The target is an Sce7726 family protein from Enterobacterales.

Target sequence: MLNDSLIRKNLIDFLSKKKPSPTSIVEELHVHNGNAIADVVAIYSHLHCFEIKGETDSVSRVLVQSNFYNTSFDKITLVTTANHMPWALKNTPSFWGIIVAEEISDVVKLRYKRGARSNPFFCKEKALMMLWKDELKNIAYTSKLKIKSSDTRNDLANKIGDILRKDDALNAIQSAIMNRESSRKTSYDISNM

Starting minibinder sequence: MKKEKKEENERLEEILDILNPINEKLQLELDKSKDKKKKKILEKMIDKIESKMFEIDQKREKN

Predicted complex (target, then binder):
Amino acid sequence: MLNDSLIRKNLIDFLSKKKPSPTSIVEELHVHNGNAIADVVAIYSHLHCFEIKGETDSVSRVLVQSNFYNTSFDKITLVTTANHMPWALKNTPSFWGIIVAEEISDVVKLRYKRGARSNPFFCKEKALMMLWKDELKNIAYTSKLKIKSSDTRNDLANKIGDILRKDDALNAIQSAIMNRESSRKTSYDISNM
Amino acid sequence: MKKEKKEENERLEEILDILNPINEKLQLELDKSKDKKKKKILEKMIDKIESKMFEIDQKREKN
Repeated sequence: MLNDSLIRKNLIDFLSKKKPSPTSIVEELHVHNGNAIADVVAIYSHLHCFEIKGETDSVSRVLVQSNFYNTSFDKITLVTTANHMPWALKNTPSFWGIIVAEEISDVVKLRYKRGARSNPFFCKEKALMMLWKDELKNIAYTSKLKIKSSDTRNDLANKIGDILRKDDALNAIQSAIMNRESSRKTSYDISNM
Repeated sequence: MKKEKKEENERLEEILDILNPINEKLQLELDKSKDKKKKKILEKMIDKIESKMFEIDQKREKN
């Protein structure tokens, strides 16, 4: 049975071995002010979200998640299974990619059914809302923006979006997210010593 | 400058429009084939097309 965990492991291996290789792969990335969690995000010169729906999942739930992804990522791909493919082709936005996981002779193979196009609804301000308030403050400081202690994350994201071009905003988001991963990876569980 | 970037992105997406149906057709032929030599050729073609699709998927308009 092709469950989410099995597909996720194979997807990460696939992304890591293919060229071009991502700068980083992040799992469980919170988006849209915490209203959604992206399964796998590959960081290239842009953010590519891979959402996974396994064989027994309700694939239609991806439409609820799509409202959050469609403003926050440059590219979005649904990774699912053969039983969900007809629904996926019919019901997901045409700019989403579709990859189908198939088990062939005890090996999981990922097959393209539709390549991902550039997201026409990408919004840098909404993408910036993936970041913590301290990260947004740091970007604002680096950009020499005047900020107030009363500014919300949304206020900061809008102020930053007003002055940074898309490419610069994406670079700042990527750097912040990669810095989180570096800090998390250097942490040790002291309870096991 | 903006015009050149838009044209490059449009070019990449036009390539993807060509590759998507070709890849679909080749995968259907692979599924139907019983000939071992034909299957190997089809798998090679699919691999090359999917590698190009992967490259395009991960590419962004440069600027």

Every structure and outcome here is a computed prediction, and none is confirmed by experiment.

Is E24D, in helix 1 of the binder, a good idea or a bad idea for binding?

Result: A bad idea, as predicted binding drops. E24 has no consistent partner on the target, and with the shorter aspartate the binder cannot be placed reliably. The contacts do not explain the drop. The starting design remains the parent sequence, meaning the best design so far, on which the next mutant is built.

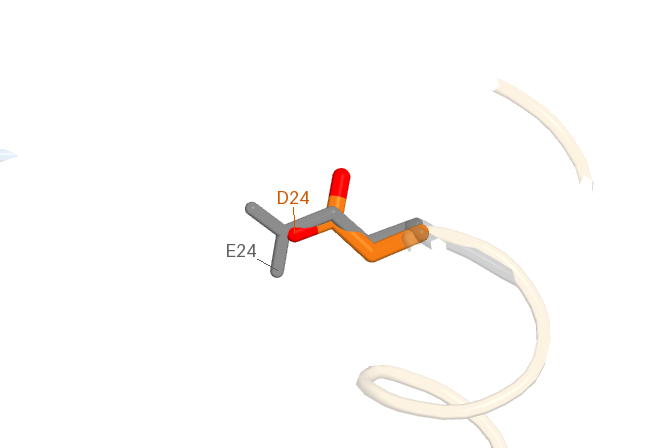
Overlay of E24D, with the old side chain gray and the new one orange; target residues are blue in close-ups, but none is near enough to draw here. In every panel, a dashed line is a polar contact in that particular model; the description keeps to bonds found in a majority of the models.

Where does the mutant with D57E and Q58Y, both in helix 2, land relative to the parent sequence?

Result: Below it in predicted binding. Neither D57 nor Q58 holds a stable contact with the target in the starting design. Lengthening the acid and adding an aromatic ring beside it yields no dependable binding arrangement, so no particular contact accounts for the decline. Both substitutions are dropped.

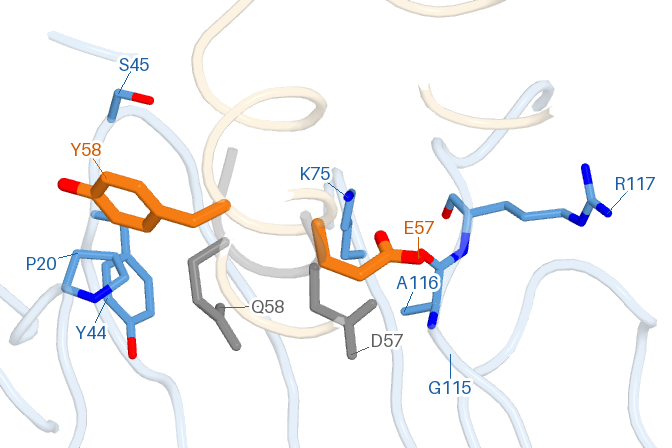
Overlay of D57E and Q58Y, with target residues including P20, Y44, K75 and R117.

Is N23L, in helix 1, enhancing, neutral or detrimental to affinity?

Result: Enhancing, with a large predicted gain. N23 has no lasting contact, whereas L23 rests against target K113 and the binder adopts a different pose. Lysine is charged only at its tip, and the hydrocarbon chain beneath can support a nonpolar neighbour. This probably suits leucine better than the small, polar asparagine, although the gain may come from the new pose as a whole. The N23L mutant becomes the parent sequence.

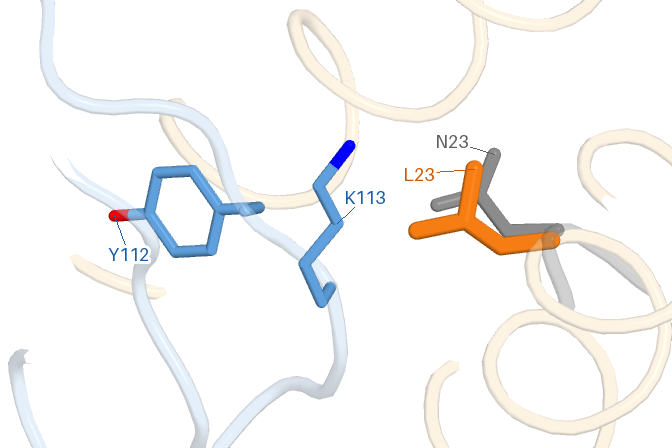
Overlay of N23L, with target residues Y112 and K113.

Does L16F, in helix 1, help or hurt binding?

Result: It hurts, and predicted binding falls sharply. L16 lies against target G115, while the phenylalanine mutant has no well-defined position on the target. Glycine has no side chain, so leucine is fitting directly against the backbone of a loop, where a larger, rigid ring may lack room. L16 stays.

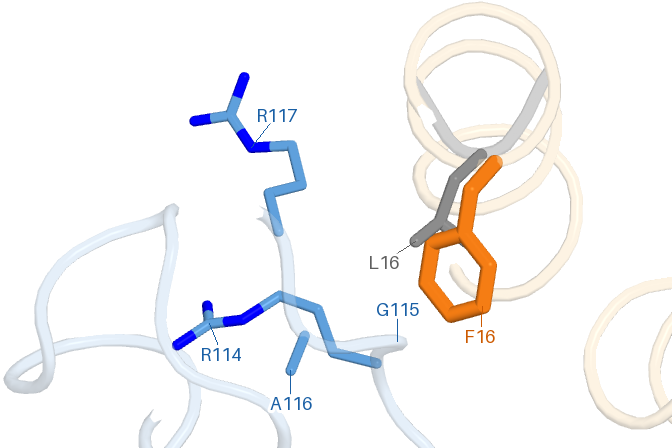
Overlay of L16F, with target residues R114, G115, A116 and R117.

Where does Q58L, in helix 2, land relative to the parent sequence?

Result: Far below it, by prediction. Q58 leans on target K19 and hydrogen bonds to its backbone. Leucine's side chain cannot make that bond and finds no regular partner. The binder also shifts, so that helix 1 loses the packing of E13, L16 and L23 against target S118, G115 and K113, respectively. In this parent sequence, the glutamine appears to help hold the whole binder in position, and it is retained.

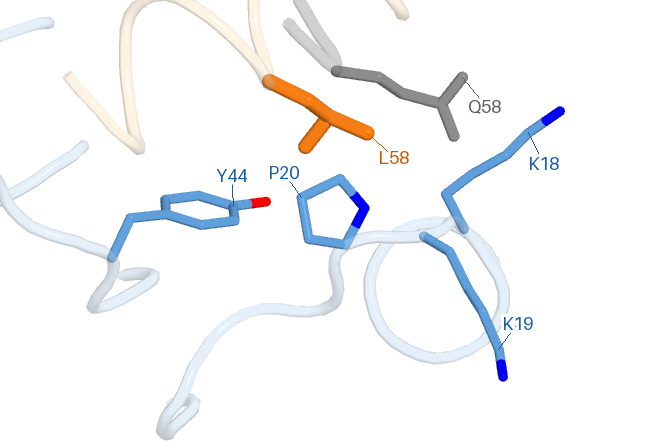
Close-up of Q58L, with target residues K18, K19, P20 and Y44.

How would you classify Q58H, at the same position: enhancing, neutral or detrimental?

Result: Strongly detrimental to predicted affinity. Where glutamine reaches the backbone of target K19, histidine leaves the binder's placement uncertain. Histidine can form hydrogen bonds too, but its ring may not offer one at the same distance and angle as a flexible amide. The parent sequence is unchanged.

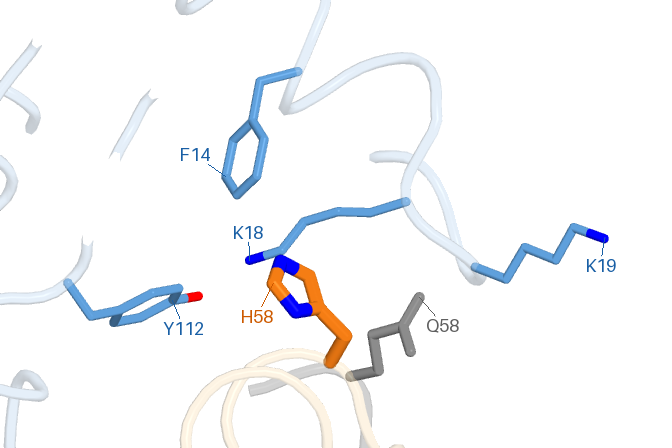
Overlay of Q58H, with target residues F14, K18, K19 and Y112.

Is pairing L23D in helix 1 with F54Y in helix 2 a good move or a bad one?

Result: A bad one, with a steep fall in modelled binding. In the parent sequence, L23 meets target K113, and F54 nestles among target F14, K18 and Y112. The mutant has no convincing pose. Aspartate puts a charge where leucine was packing, and tyrosine adds a hydroxyl to a largely nonpolar cluster. Either could be costly, and their effects cannot be separated here. Neither is kept.

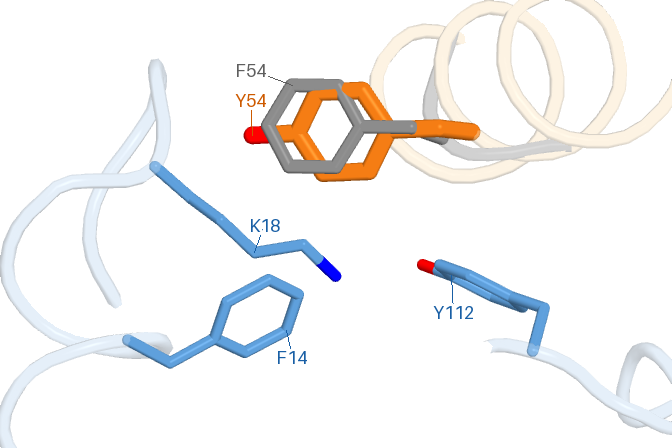
Overlay of F54Y, with target residues F14, K18 and Y112.

Where does Q27V, in helix 1, stand against the parent sequence?

Result: On par in predicted binding. Q27 only grazes target K113. The mutant sits in a different pose, in which V27 brushes target K75, G115 and A116. Neither side chain is much engaged, which may be why the swap is tolerated, though the contacts do not explain why the two poses fare alike. With no clear gain, Q27 stays.

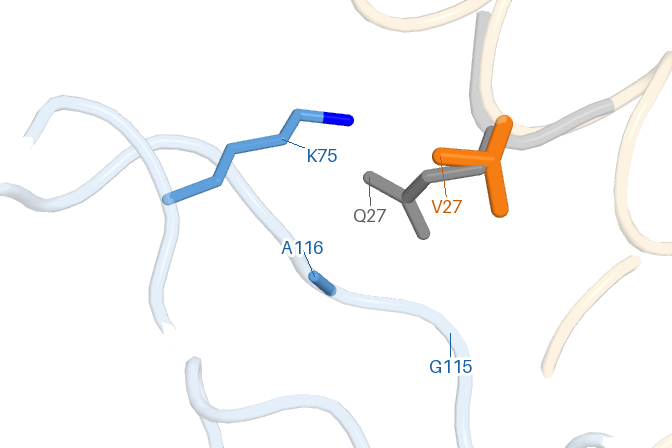
Overlay of Q27V, with target residues K75, G115 and A116.

Are L23D in helix 1 and E61Q near the end of helix 2 together enhancing, neutral or detrimental?

Result: Detrimental, by a wide predicted margin. E61 forms a salt bridge with target K18, sits against P20 and Y44, and hydrogen bonds to Y44. Glutamine has a similar shape but lacks the charge for a salt bridge, while L23D again removes the nonpolar partner of target K113. The mutant cannot be positioned with confidence. Since L23D also appears in the earlier unfavorable pair, the cost of E61Q alone is unknown. Both are discarded.

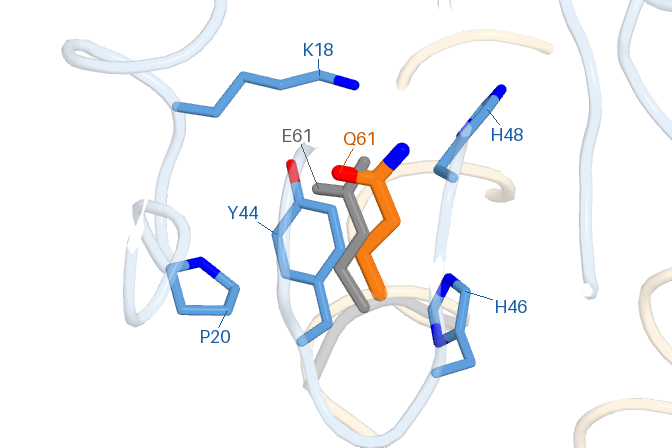
Overlay of E61Q, with target residues K18, P20, Y44, H46 and H48.

What about S51D with D57E, both in helix 2: good idea or bad idea?

Result: A bad idea, as expected binding drops a long way. S51 has no settled contact, but D57 now makes a salt bridge to target K18 and both touches and hydrogen bonds to target Y112. No reliable pose emerges for the mutant. Glutamate keeps the charge, yet its extra carbon may carry the acid past these partners. Aspartate at 51 could also weaken the helix, so neither substitution can be singled out. The parent sequence stands.

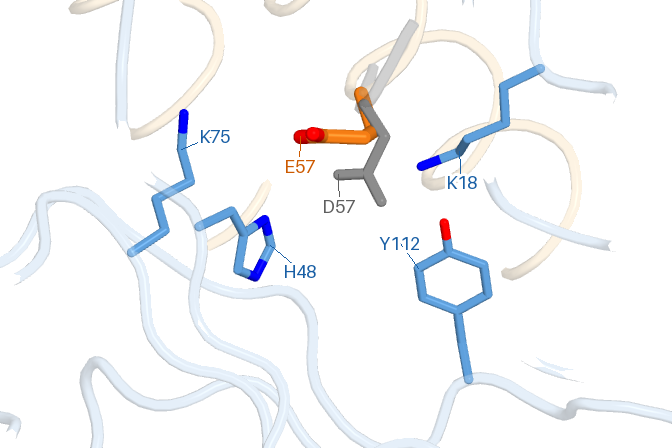
Overlay of D57E, with target residues K18, H48, K75 and Y112.

Where does the mutant with L23M in helix 1 and E61D in helix 2 land relative to the parent sequence?

Result: Above it in predicted binding. M23 lies against target K113, as leucine did. D61 preserves the salt bridge to target K18, the packing with P20 and Y44 and the hydrogen bond to Y44, and it adds a hydrogen bond to target H46. Elsewhere, binder Q27 settles onto target K113, and binder M53 gains contact with target K113 and R114.

The flexible methionine and the shorter acid may let the helices seat more closely while preserving the chemistry of each position. They arrive together, so neither gets the credit alone. Both are carried forward in the new parent sequence.

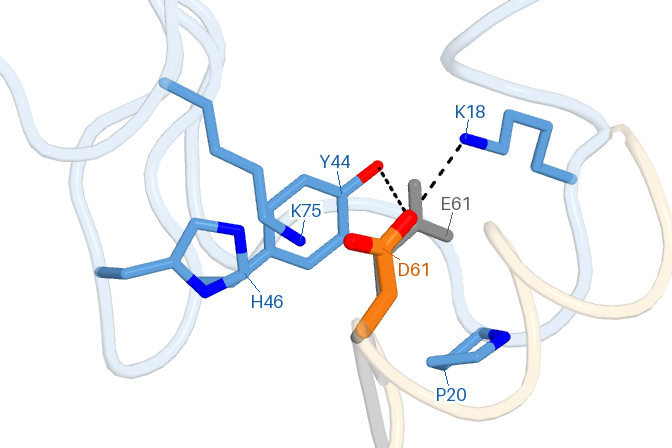
Close-up of E61D, with target residues K18, P20, Y44, H46 and K75.

How would you classify M23D in helix 1 with M53Q in helix 2: enhancing, neutral or detrimental?

Result: Detrimental, with a large predicted loss. M23 covers target K113, and M53 stretches across target Y112, K113 and R114. In the mutant, D23 merely skims Y112, and Q53 keeps only the Y112 contact.

The binder shifts and picks up other interactions: its Q27 and S51 hydrogen bond to target K113 and K18, respectively, and its I46 meets target R111. Meanwhile, the backbone of binder M1 loses its hydrogen bond to target D167, and binder E13 loses its packing with target R117 and its bond to the S118 backbone. The new contacts seem a poor replacement for nonpolar packing along the target strand. Both methionines stay.

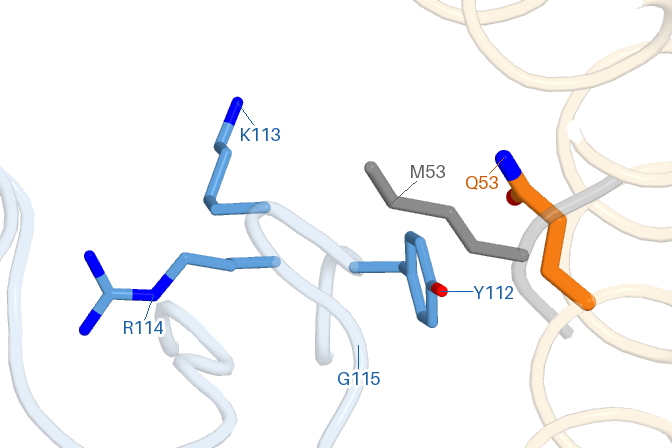
Close-up of M53Q, with target residues Y112, K113, R114 and G115.

Do M53Q and F54Y, neighbours in helix 2, help or hurt binding?

Result: They hurt, leaving predicted binding much weaker. The binder takes a different pose. Q53 hydrogen bonds to the backbone of target Y112 in place of methionine's broad packing, and Y54 lies on target L89, away from the F14, K18 and Y112 cluster that holds phenylalanine. This part of the helix probably needs to stay nonpolar, although neither substitution is tested alone. Neither is adopted.

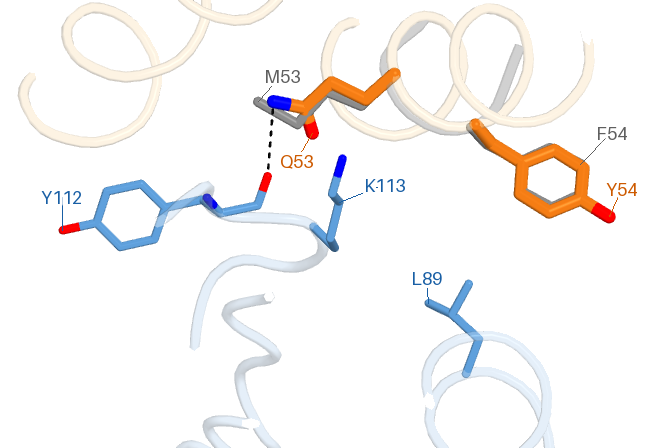
Overlay of M53Q and F54Y, with target residues L89, Y112 and K113.

Where does Q58L land when the parent sequence carries M23 and D61?

Result: About level with it in predicted binding. The packing and backbone hydrogen bond with target K19 are lost, but L58 now rests against target K18. The same substitution was very costly before L23M and E61D, which suggests that those changes make the interface less dependent on Q58. A substitution's effect can thus depend on the rest of the sequence. Leucine brings no clear gain, so Q58 remains.

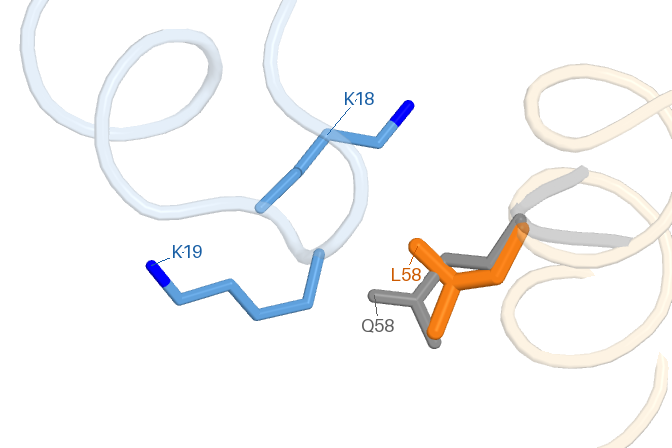
Close-up of Q58L, with target residues K18 and K19.

Is Q27V in helix 1, combined with Q58L in helix 2, enhancing, neutral or detrimental?

Result: Neutral, as predicted affinity holds roughly steady. Q27 contacts target M85 and K113, whereas V27 contacts M85 and L89, nonpolar helix residues that plausibly suit valine. L58 again trades target K19 for K18. The contacts gained and lost appear to balance, and the parent sequence is kept.

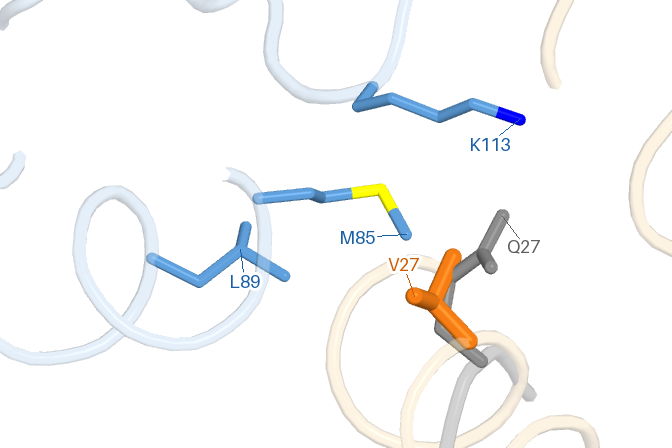
Close-up of Q27V, with target residues M85, L89 and K113.

The best design overall differs from the start by N23M and E61D. It is predicted to bind far better than the starting design, and its interface is modelled with confidence.

Final sequence: MKKEKKEENERLEEILDILNPIMEKLQLELDKSKDKKKKKILEKMIDKIESKMFEIDQKRDKN

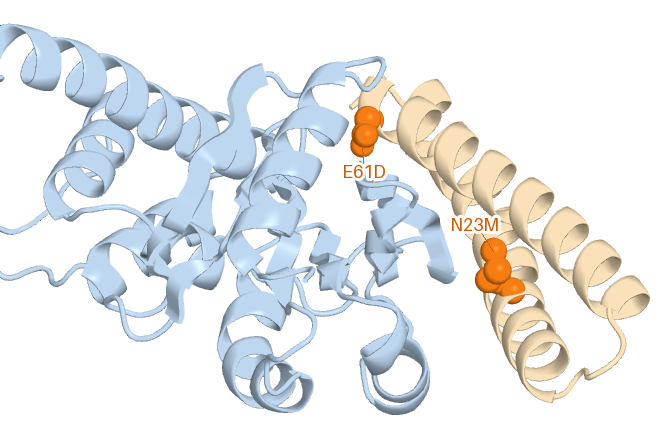
The whole final complex, with the target pale blue, the binder pale orange and the side chains that differ from the start as orange spheres.

The predictions favor a binder that lays nonpolar side chains along the target strand from Y112 to R114. The clearest evidence is at binder position 23, where leucine or methionine meets target K113. Binder M53 extends this patch, and F54 fits among target F14, K18 and Y112. On helix 1, leucine at 16 is preferred to phenylalanine against target G115.

Around this core, the modelled interface pairs acids with the target's basic residues. Binder D57 and D61 engage target K18, with hydrogen bonds from D57 to target Y112 and from D61 to target Y44 and H46. Binder D47 and E50 pair with target R111, and D17 with target R117, while binder E13 and N20 hydrogen bond to target S118 and G115. These last five binder positions are never varied, so their preferences are untested.

Binder position 27 accepts glutamine or valine. Glutamine is the safer choice at 58, where leucine is tolerated only once M23 and D61 are present. The predictions argue against an aromatic ring at 16 and, on the evidence of paired substitutions only, against aspartate at 23, more polar side chains at 53 and 54, a longer acid at 57 and loss of the charge at 61.